# Substitutions in a minibinder against a cyanobacterial R3H domain-containing protein

The binder covers a mostly helical surface on an R3H domain-containing protein from Cyanobacteriota. Leucines, a methionine and a tyrosine give this patch a largely hydrophobic character, with polar and charged residues alongside.

Target sequence, possibly one domain of the protein: MKETMQKRGQEWLENLLKKMGLATAVRVEVIEGWSGQETSWLTIDPSPLNTSQIEQLVGTGGESLDAIQYLINAILNLGQDREEQGSFTVELNGYRHQRQQEVQKMAEVAAYTVRQTAVEFEMKALSSAERREVHQFLQSYEDLETESVGKEPHRCLIVRVRPQLRE

Starting minibinder, 82 residues: DDDDEDEELIEKVKEALKDIFKVSDEDTEKAIKKLREILESGPKNFLVGPNGTIIPLSEARNYPEFLKGDAFLFFNGKAVFV

Backbone model:
């Protein structure tokens, strides 16, 4: 991702927070994620925020933070050439880091279960970004494939044995 | 009271529809009916766009054309132009 796009993301998020009455600084850092994808992390500084404000930004089950992350990705990539498009991860108070560890464990369990039983496994309660991460992680499993099915907010990821390998 | 907060939010949305998006009184009433249905289902996070379209933020992915124009985000009772 270009530095110009990183600055746009940082400034957009800082401005959003200010308008919401939750003004604070945002750090930007390019990080390779657990599934090997590279994304720009926009980390909201929690130091000027109280517990209620942090809970408001995270929301139930991370719903609010996920929504903010979706919005910045959708808006800032609008009208950009594919090579100029970026991927933003929004972090607050360690929530995203902890969540990615949980998602990695869920993906490993799904892969193990499908390999042992040959029965497809339904992974629920993942954001669209998390489904992409699991999909990318499971690409290293030559015997497995994934498919997203359904519509938000109930869209899920199906993990199963590849058809040509199910002799 | 949740009802008082909802009515305050509804009034802010009416103002945005009429003053910023220039939506007719009739279409504003239709949009507010939809907004009340959204608020009954729980999340207070939604987008308001041209022509009075209101969608829950969690469903915005189903409407990719929605974000090509001007929009307001209503997040936890705060209105933000996006």
């Amino acid at each position: 991702m270009k530095e110009t796009m990183q600055k746009r993301g940082q400034e957009w998020l800082e401005n959003l927070l200010k308008k919401m009455g939750l003004a604070t600084a945002v750090r930007v850092e390019v990080i390779e994620g657990w599934s090997g994808q590279e994304t720009s992390w926009l980390t909201i500084d929690p130091s000027p925020l109280n517990t209620s404000q942090i809970e408001q930004l995270v929301g139930t089950g991370g719903e609010s933070l996920d929504a903010i992350q979706y919005l910045i990705n959708a808006i800032l990539n609008l009208g950009q050439d594919r090579e100029e498009q970026g991927s933003f991860t929004v972090e607050l108070n360690g929530y995203r880091h902890q969540r990615q560890q949980e998602v990695q464990k869920m993906a490993e369990v799904a892969a193990y279960t499908v390999r042992q039983t040959a029965v497809e496994f339904e992974m629920k309660a993942l954001s669209s970004a998390e489904r992409r991460e699991v999909h990318q992680f499971l690409q290293s499993y030559e015997d497995l494939e994934t498919e997203s099915v359904g519509k938000e907010p109930h869209r899920c990821l199906i993990v199963r044995v590849r058809p040509q390998l199910r002799e | 009271d949740d009802d008082d907060e909802d009515e305050e939010l509804i009034e802010k949305v009416k103002e945005a529809l009429k003053d910023i998006f220039k939506v007719s009184d009739e279409d504003t009433e239709k949009a507010i009916k939809k907004l009340r249905e959204i608020l009954e289902s729980g999340p207070k996070n939604f987008l308001v766009g041209p022509n009075g379209t209101i969608i829950p933020l969690s469903e915005a992915r189903n409407y990719p054309e929605f974000l090509k124009g001007d929009a307001f985000l209503f997040f936890n009772g705060k209105a933000v132009f996006v």

At the start, the binder's third and fourth helices meet target A67, Y70, L71 and L78, while its third and fourth strands lie over the area around target M20. Every structure described here, and every gain, loss or lack of change in binding, is computed rather than measured. Each variant is made from and compared with the working design, the best one up to that point.

## 1. K to A at position 68

Changing K to A at position 68 leaves predicted binding about the same. The lysine, in the binder's fourth helix, rests against target L78, whereas alanine keeps no steady contact. That interaction appears dispensable, but removing it gains nothing, so K68 stays.

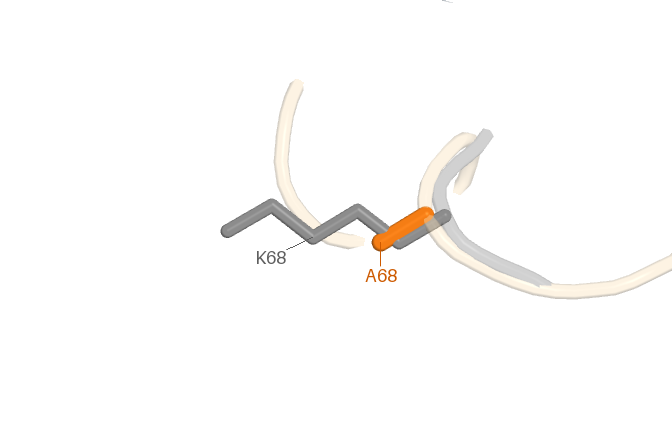
K to A at position 68, with the old binder laid onto the new pose, the old side chain gray and the new one orange; target residues, blue in close-ups, are too distant to be drawn here. Only one of the repeated predictions is pictured each time, with dashes for its possible hydrogen bonds; only those that persist from model to model count as bonds in the text.

## 2. R to L at position 61

With R to L at position 61, predicted affinity is essentially unchanged. The arginine, in the third helix, touches target Y70, S128 and E152 but also lies near the like charges of target R131 and R132. Leucine may trade lost contacts for less repulsion, although its modelled pose is too uncertain to tell. R61 is retained.

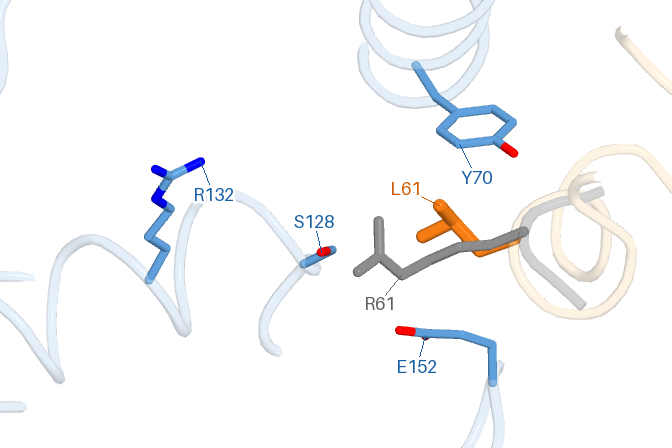
R to L at position 61, with target Y70, S128, R132 and E152.

## 3. L to F at position 47

The substitution of L to F at position 47 is predicted to diminish binding. This leucine in the first strand only grazes target L71, and with phenylalanine the binder cannot be placed reliably. The rigid ring may need more room than the site offers, and L47 stays.

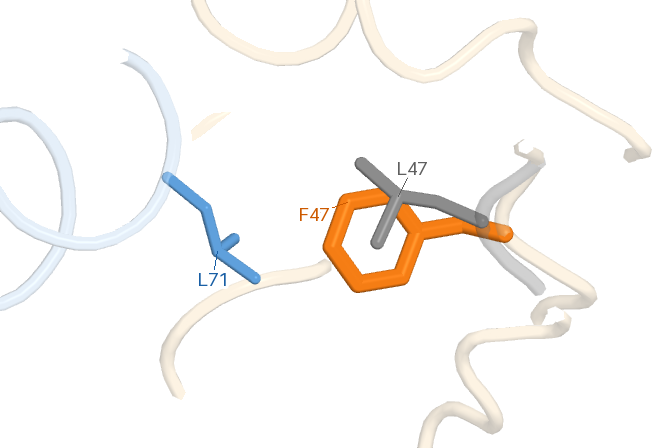
L to F at position 47, with target L71.

## 4. L to M at position 73

Predicted binding is weaker with L to M at position 73. The leucine, in the third strand, makes marginal contact with target L16 and L71, and the methionine variant has no dependable pose. Both residues are hydrophobic, so leucine's compact, branched shape may be what matters. The working design keeps it.

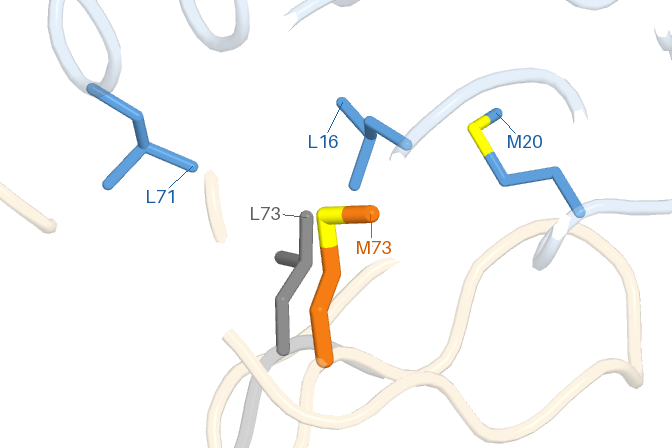
L to M at position 73, with target L16, M20 and L71.

## 5. N to D at position 76

Changing N to D at position 76 makes no clear difference to predicted binding. The loop asparagine lies against target Q56, and aspartate keeps that contact while adding a hydrogen bond to it. Competition from water may limit the value of such a bond. The substitution is not carried forward.

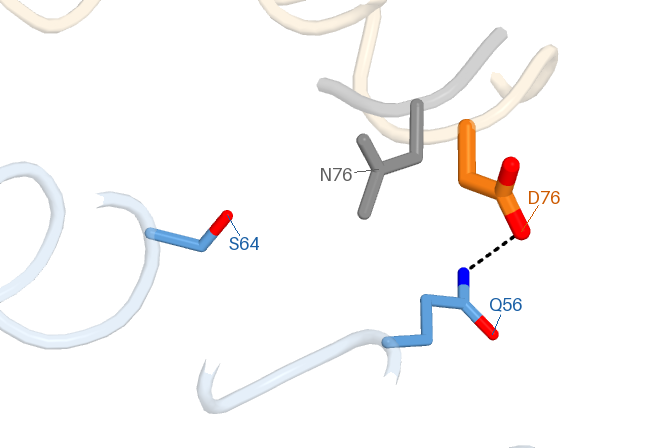
N to D at position 76, with target Q56 and S64.

## 6. N to K at position 76

With N to K at position 76, predicted affinity is lower. Asparagine's contact with target Q56 gives way to an uncertain placement of the binder. Since aspartate is tolerated, the difficulty may be a long, positively charged side chain rather than charge as such. N76 remains.

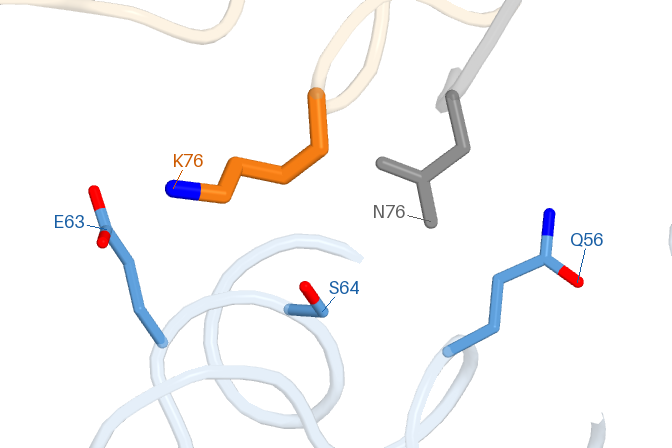
N to K at position 76, with target Q56, E63 and S64.

## 7. A to E at position 60

The change of A to E at position 60 is predicted to diminish binding. Alanine in the third helix sets its methyl group against target Y70, while the glutamate variant has no well-defined pose. A larger, charged group plausibly fits poorly so close to the aromatic ring. A60 is kept.

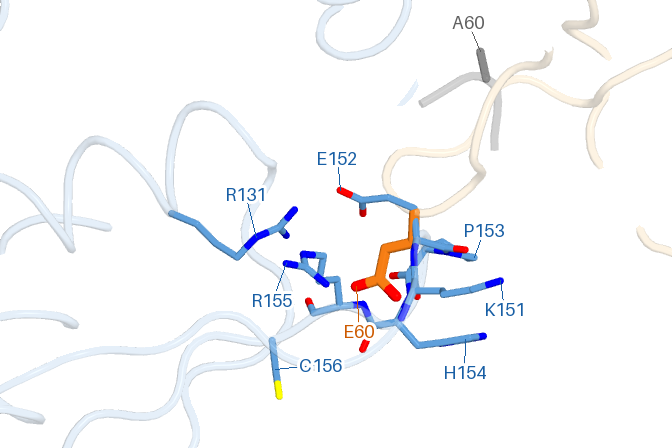
A to E at position 60, with the variant laid onto the earlier design's pose, beside target R131 and K151 through C156.

## 8. N to L at position 76

Predicted binding holds level with N to L at position 76. Leucine keeps the loop's contact with target Q56 and also reaches target M20 and L57. As with aspartate, added contact brings no evident benefit, so the starting sequence remains the working design.

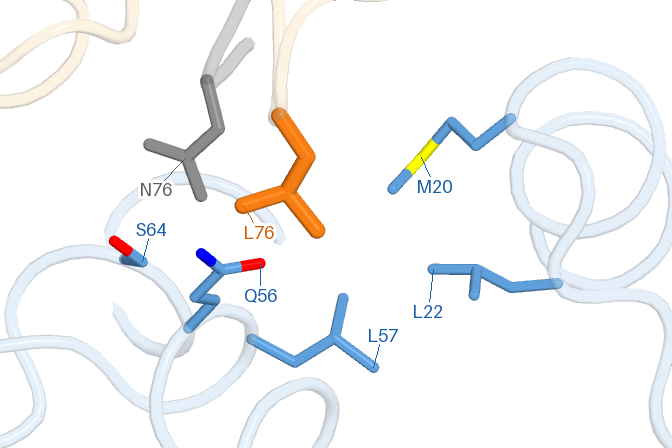
N to L at position 76, with target M20, L22, Q56, L57 and S64.

## 9. V to I at position 82

The substitution of V to I at position 82 is predicted to boost binding. Valine, the binder's last residue, hardly reaches target I75, whereas isoleucine settles against it. The extra carbon probably closes a gap between hydrophobic surfaces. I82 enters the working design.

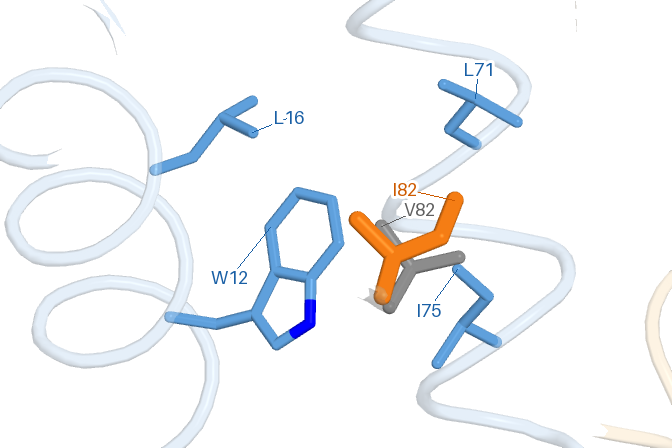
V to I at position 82, with target W12, L16, L71 and I75.

## 10. F to W at position 75

Predicted affinity is higher with F to W at position 75. In the working design, this phenylalanine in the third strand contacts target M20, Q56, L57, S64 and I68. Tryptophan exchanges target I68 for L22 and keeps the rest.

Elsewhere, binder R61 leaves target S128, binder L73 leaves target L71, and binder N62 loses a hydrogen bond to the backbone of target E152. The broader ring seems to fill its partly hydrophobic site well enough to outweigh these losses. W75 is carried forward.

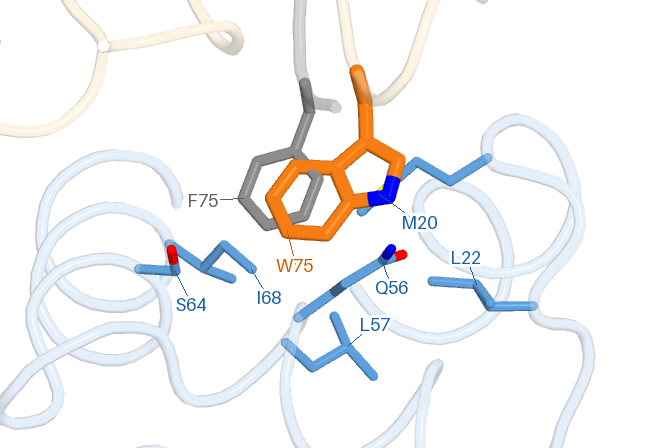
F to W at position 75, with target M20, L22, Q56, L57, S64 and I68.

## 11. W to H at position 75

With W to H at position 75, predicted binding is far weaker. Tryptophan spans target M20, L22, Q56, L57 and S64, but with histidine the binder's position becomes uncertain. A smaller, more polar ring is probably a poor partner for the methionine and leucines there. W75 stays.

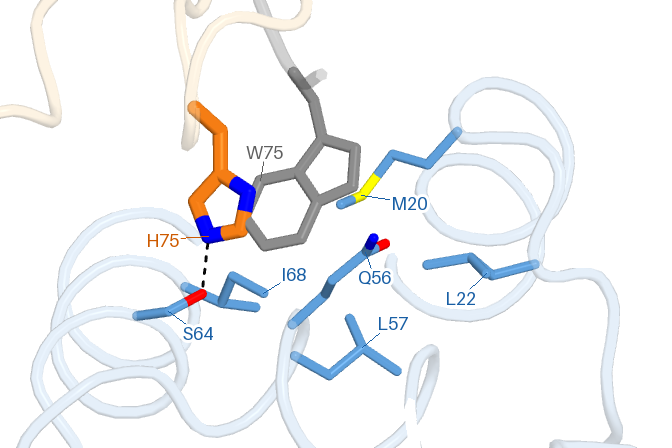
W to H at position 75, with target M20, L22, Q56, L57, S64 and I68.

## 12. K to R at position 78

Changing K to R at position 78 leaves predicted affinity much as it is. The lysine, in the fourth strand, skims target K19, M20 and G21. Arginine lies more fully against the latter two and donates a hydrogen bond to the backbone of target M20. The cost of ordering a flexible side chain may offset this, and K78 is retained.

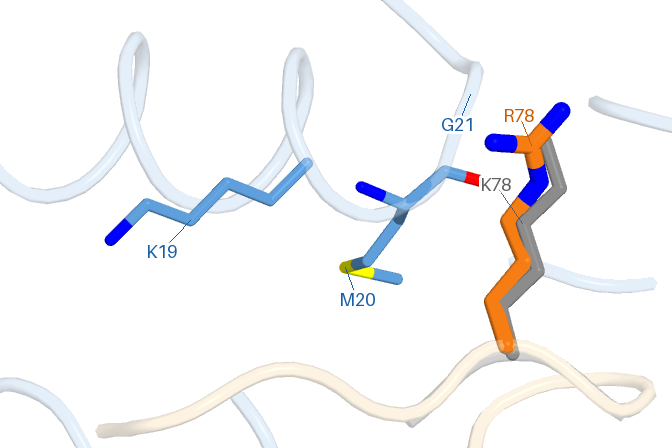
K to R at position 78, with target K19, M20 and G21.

## 13. W to Y at position 75

The change of W to Y at position 75 is predicted to diminish binding greatly. Tyrosine still touches target M20 and forms a hydrogen bond to the backbone of target Q56, but loses target L22, L57 and S64. Binder L47 also parts from target L71, and binder V80 from target M20.

Phenylalanine makes broad contact here with the same ring, so size alone is an unlikely explanation. Satisfying the hydroxyl may draw the ring out of its hydrophobic seat. The working design keeps W75.

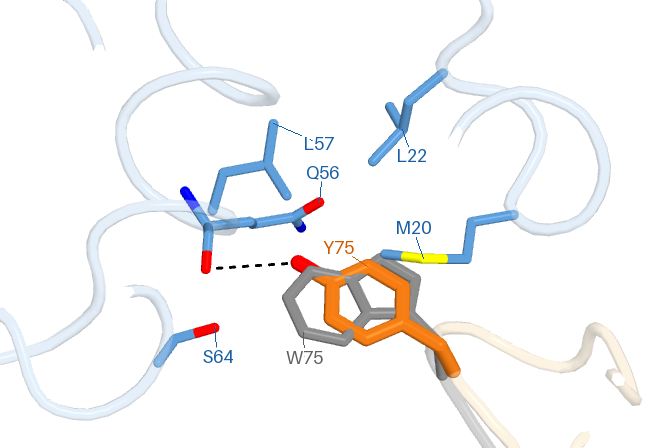
W to Y at position 75, with target M20, L22, Q56, L57 and S64.

## 14. D to E at position 4

Predicted binding is about the same with D to E at position 4. Neither residue makes steady contact with the target from this spot in the first helix, and the charge is preserved, which fits a neutral result. D4 stays.

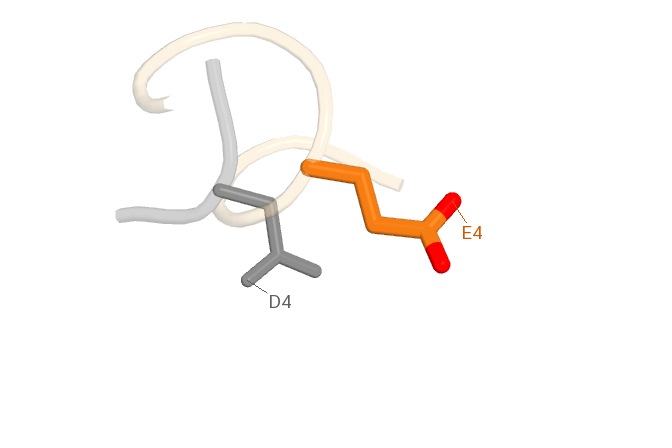
D to E at position 4, with no target residue near enough to draw.

## 15. P to R at position 43 and F to I at position 72

Together, P to R at position 43 and F to I at position 72 give stronger predicted binding. Position 43 is in a loop and position 72 in the third strand, and neither holds a target contact before or after. Elsewhere, the backbone of binder F81 gains a hydrogen bond to target K19.

The effect may be indirect, through a shift in how the binder's strands sit. Neither substitution is tested alone, so neither can take the credit. Both join the working design.

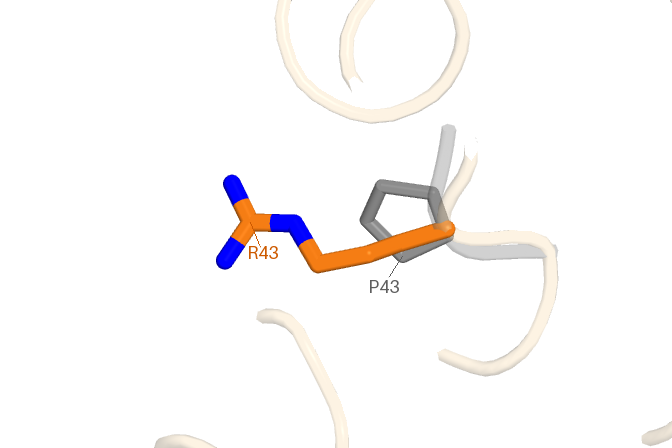
P to R at position 43, with no target residue near enough to draw.

## 16. D to E at position 4 and A to V at position 71

Pairing D to E at position 4 with A to V at position 71 has no appreciable effect on predicted affinity. Neither the helix residue at 4 nor the loop residue at 71 engages the target steadily in either form. Since the first substitution is neutral alone, the second probably is too. Neither is kept.

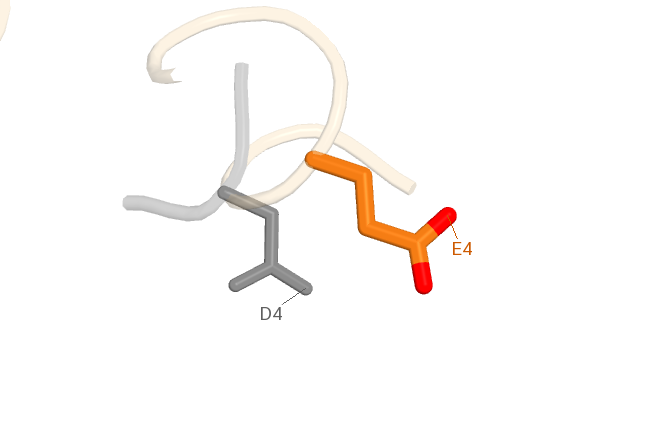
D to E at position 4, with no target residue in drawing range.

## 17. R to I at position 61 and I to M at position 82

With R to I at position 61 and I to M at position 82, predicted binding is roughly unchanged. Isoleucine at 61 preserves the contact with target Y70 and adds target E152. Methionine at 82 stays on target I75 but exchanges target L71 for L16. Both may be tolerated, or their effects may cancel, and the pair is not adopted.

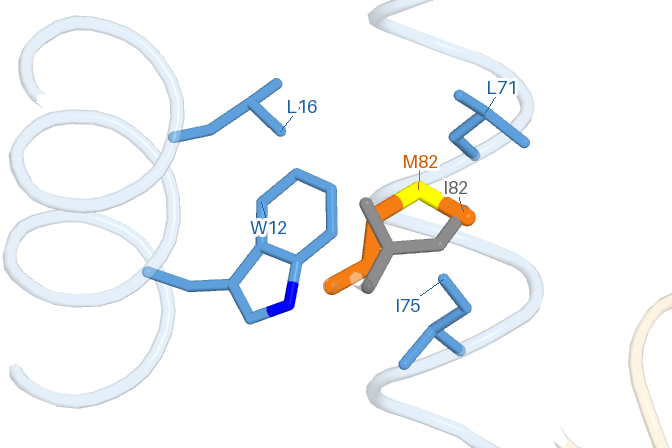
I to M at position 82, with target W12, L16, L71 and I75.

## 18. N to L at position 45 and L to Y at position 57

Combining N to L at position 45 with L to Y at position 57 makes predicted affinity far lower. Binder N45, in a loop, has no steady target contact, while binder L57, in the third helix, sits against target A67 and L71. The variant cannot be positioned with confidence. Tyrosine may crowd that hydrophobic contact, but the loop substitution could also be responsible. Neither is carried forward.

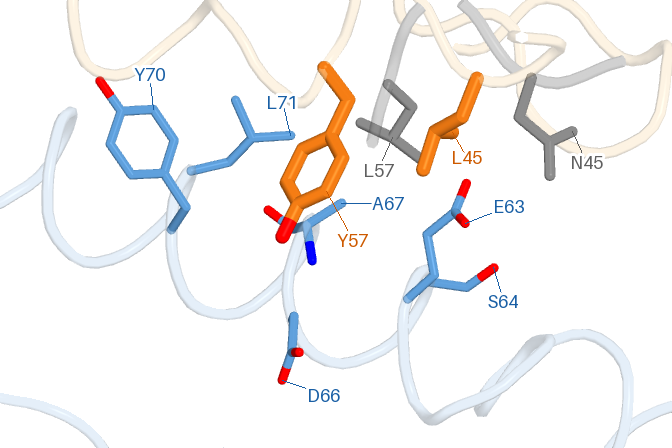
L to Y at position 57 and N to L at position 45, with target E63, S64, D66, A67, Y70 and L71.

## The final design and what the target favors

The best design overall carries V to I at position 82, F to W at position 75, P to R at position 43 and F to I at position 72. Its predicted binding is far stronger than that of the starting design, and its interface is modelled with confidence.

Final sequence: DDDDEDEELIEKVKEALKDIFKVSDEDTEKAIKKLREILESGRKNFLVGPNGTIIPLSEARNYPEFLKGDAILFWNGKAVFI

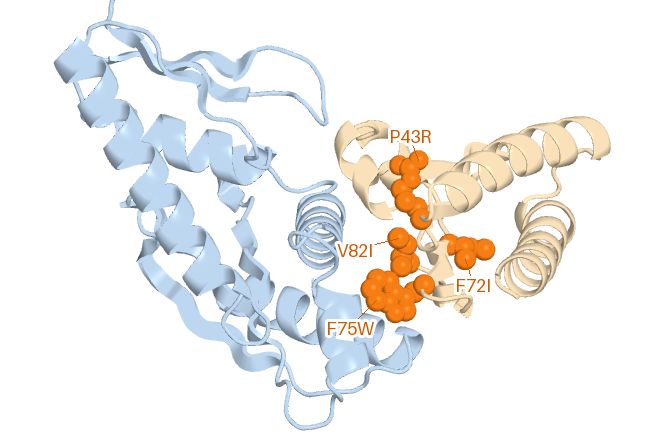
The whole final complex, with the target pale blue, the binder pale orange and the side chains that differ from the start as orange spheres.

The predictions favor well-fitted hydrophobic side chains. At binder position 75, tryptophan does best of the residues tried, covering the site around target M20, L22 and L57. At position 82, isoleucine reaches target I75 better than valine does. Between them, binder K78 and V80 lie over target M20, and the backbone of binder F81 hydrogen-bonds to target K19. That bond appears with binder R43 and I72, which are favored as a pair.

On the helical side, binder L57, A60, R61 and L67 together cover target A67, Y70 and L71. The predictions support keeping a small residue at position 60 and leucine at nearby 47 and 73, and probably at 57, while positions 61 and 68 seem more permissive.

They disfavor histidine or tyrosine at 75, lysine at 76, glutamate at 60, phenylalanine at 47, methionine at 73, and tyrosine at 57 combined with leucine at 45. New side-chain hydrogen bonds from positions 76 and 78 bring no predicted gain, so hydrophobic fit appears to be the first thing to preserve on this surface.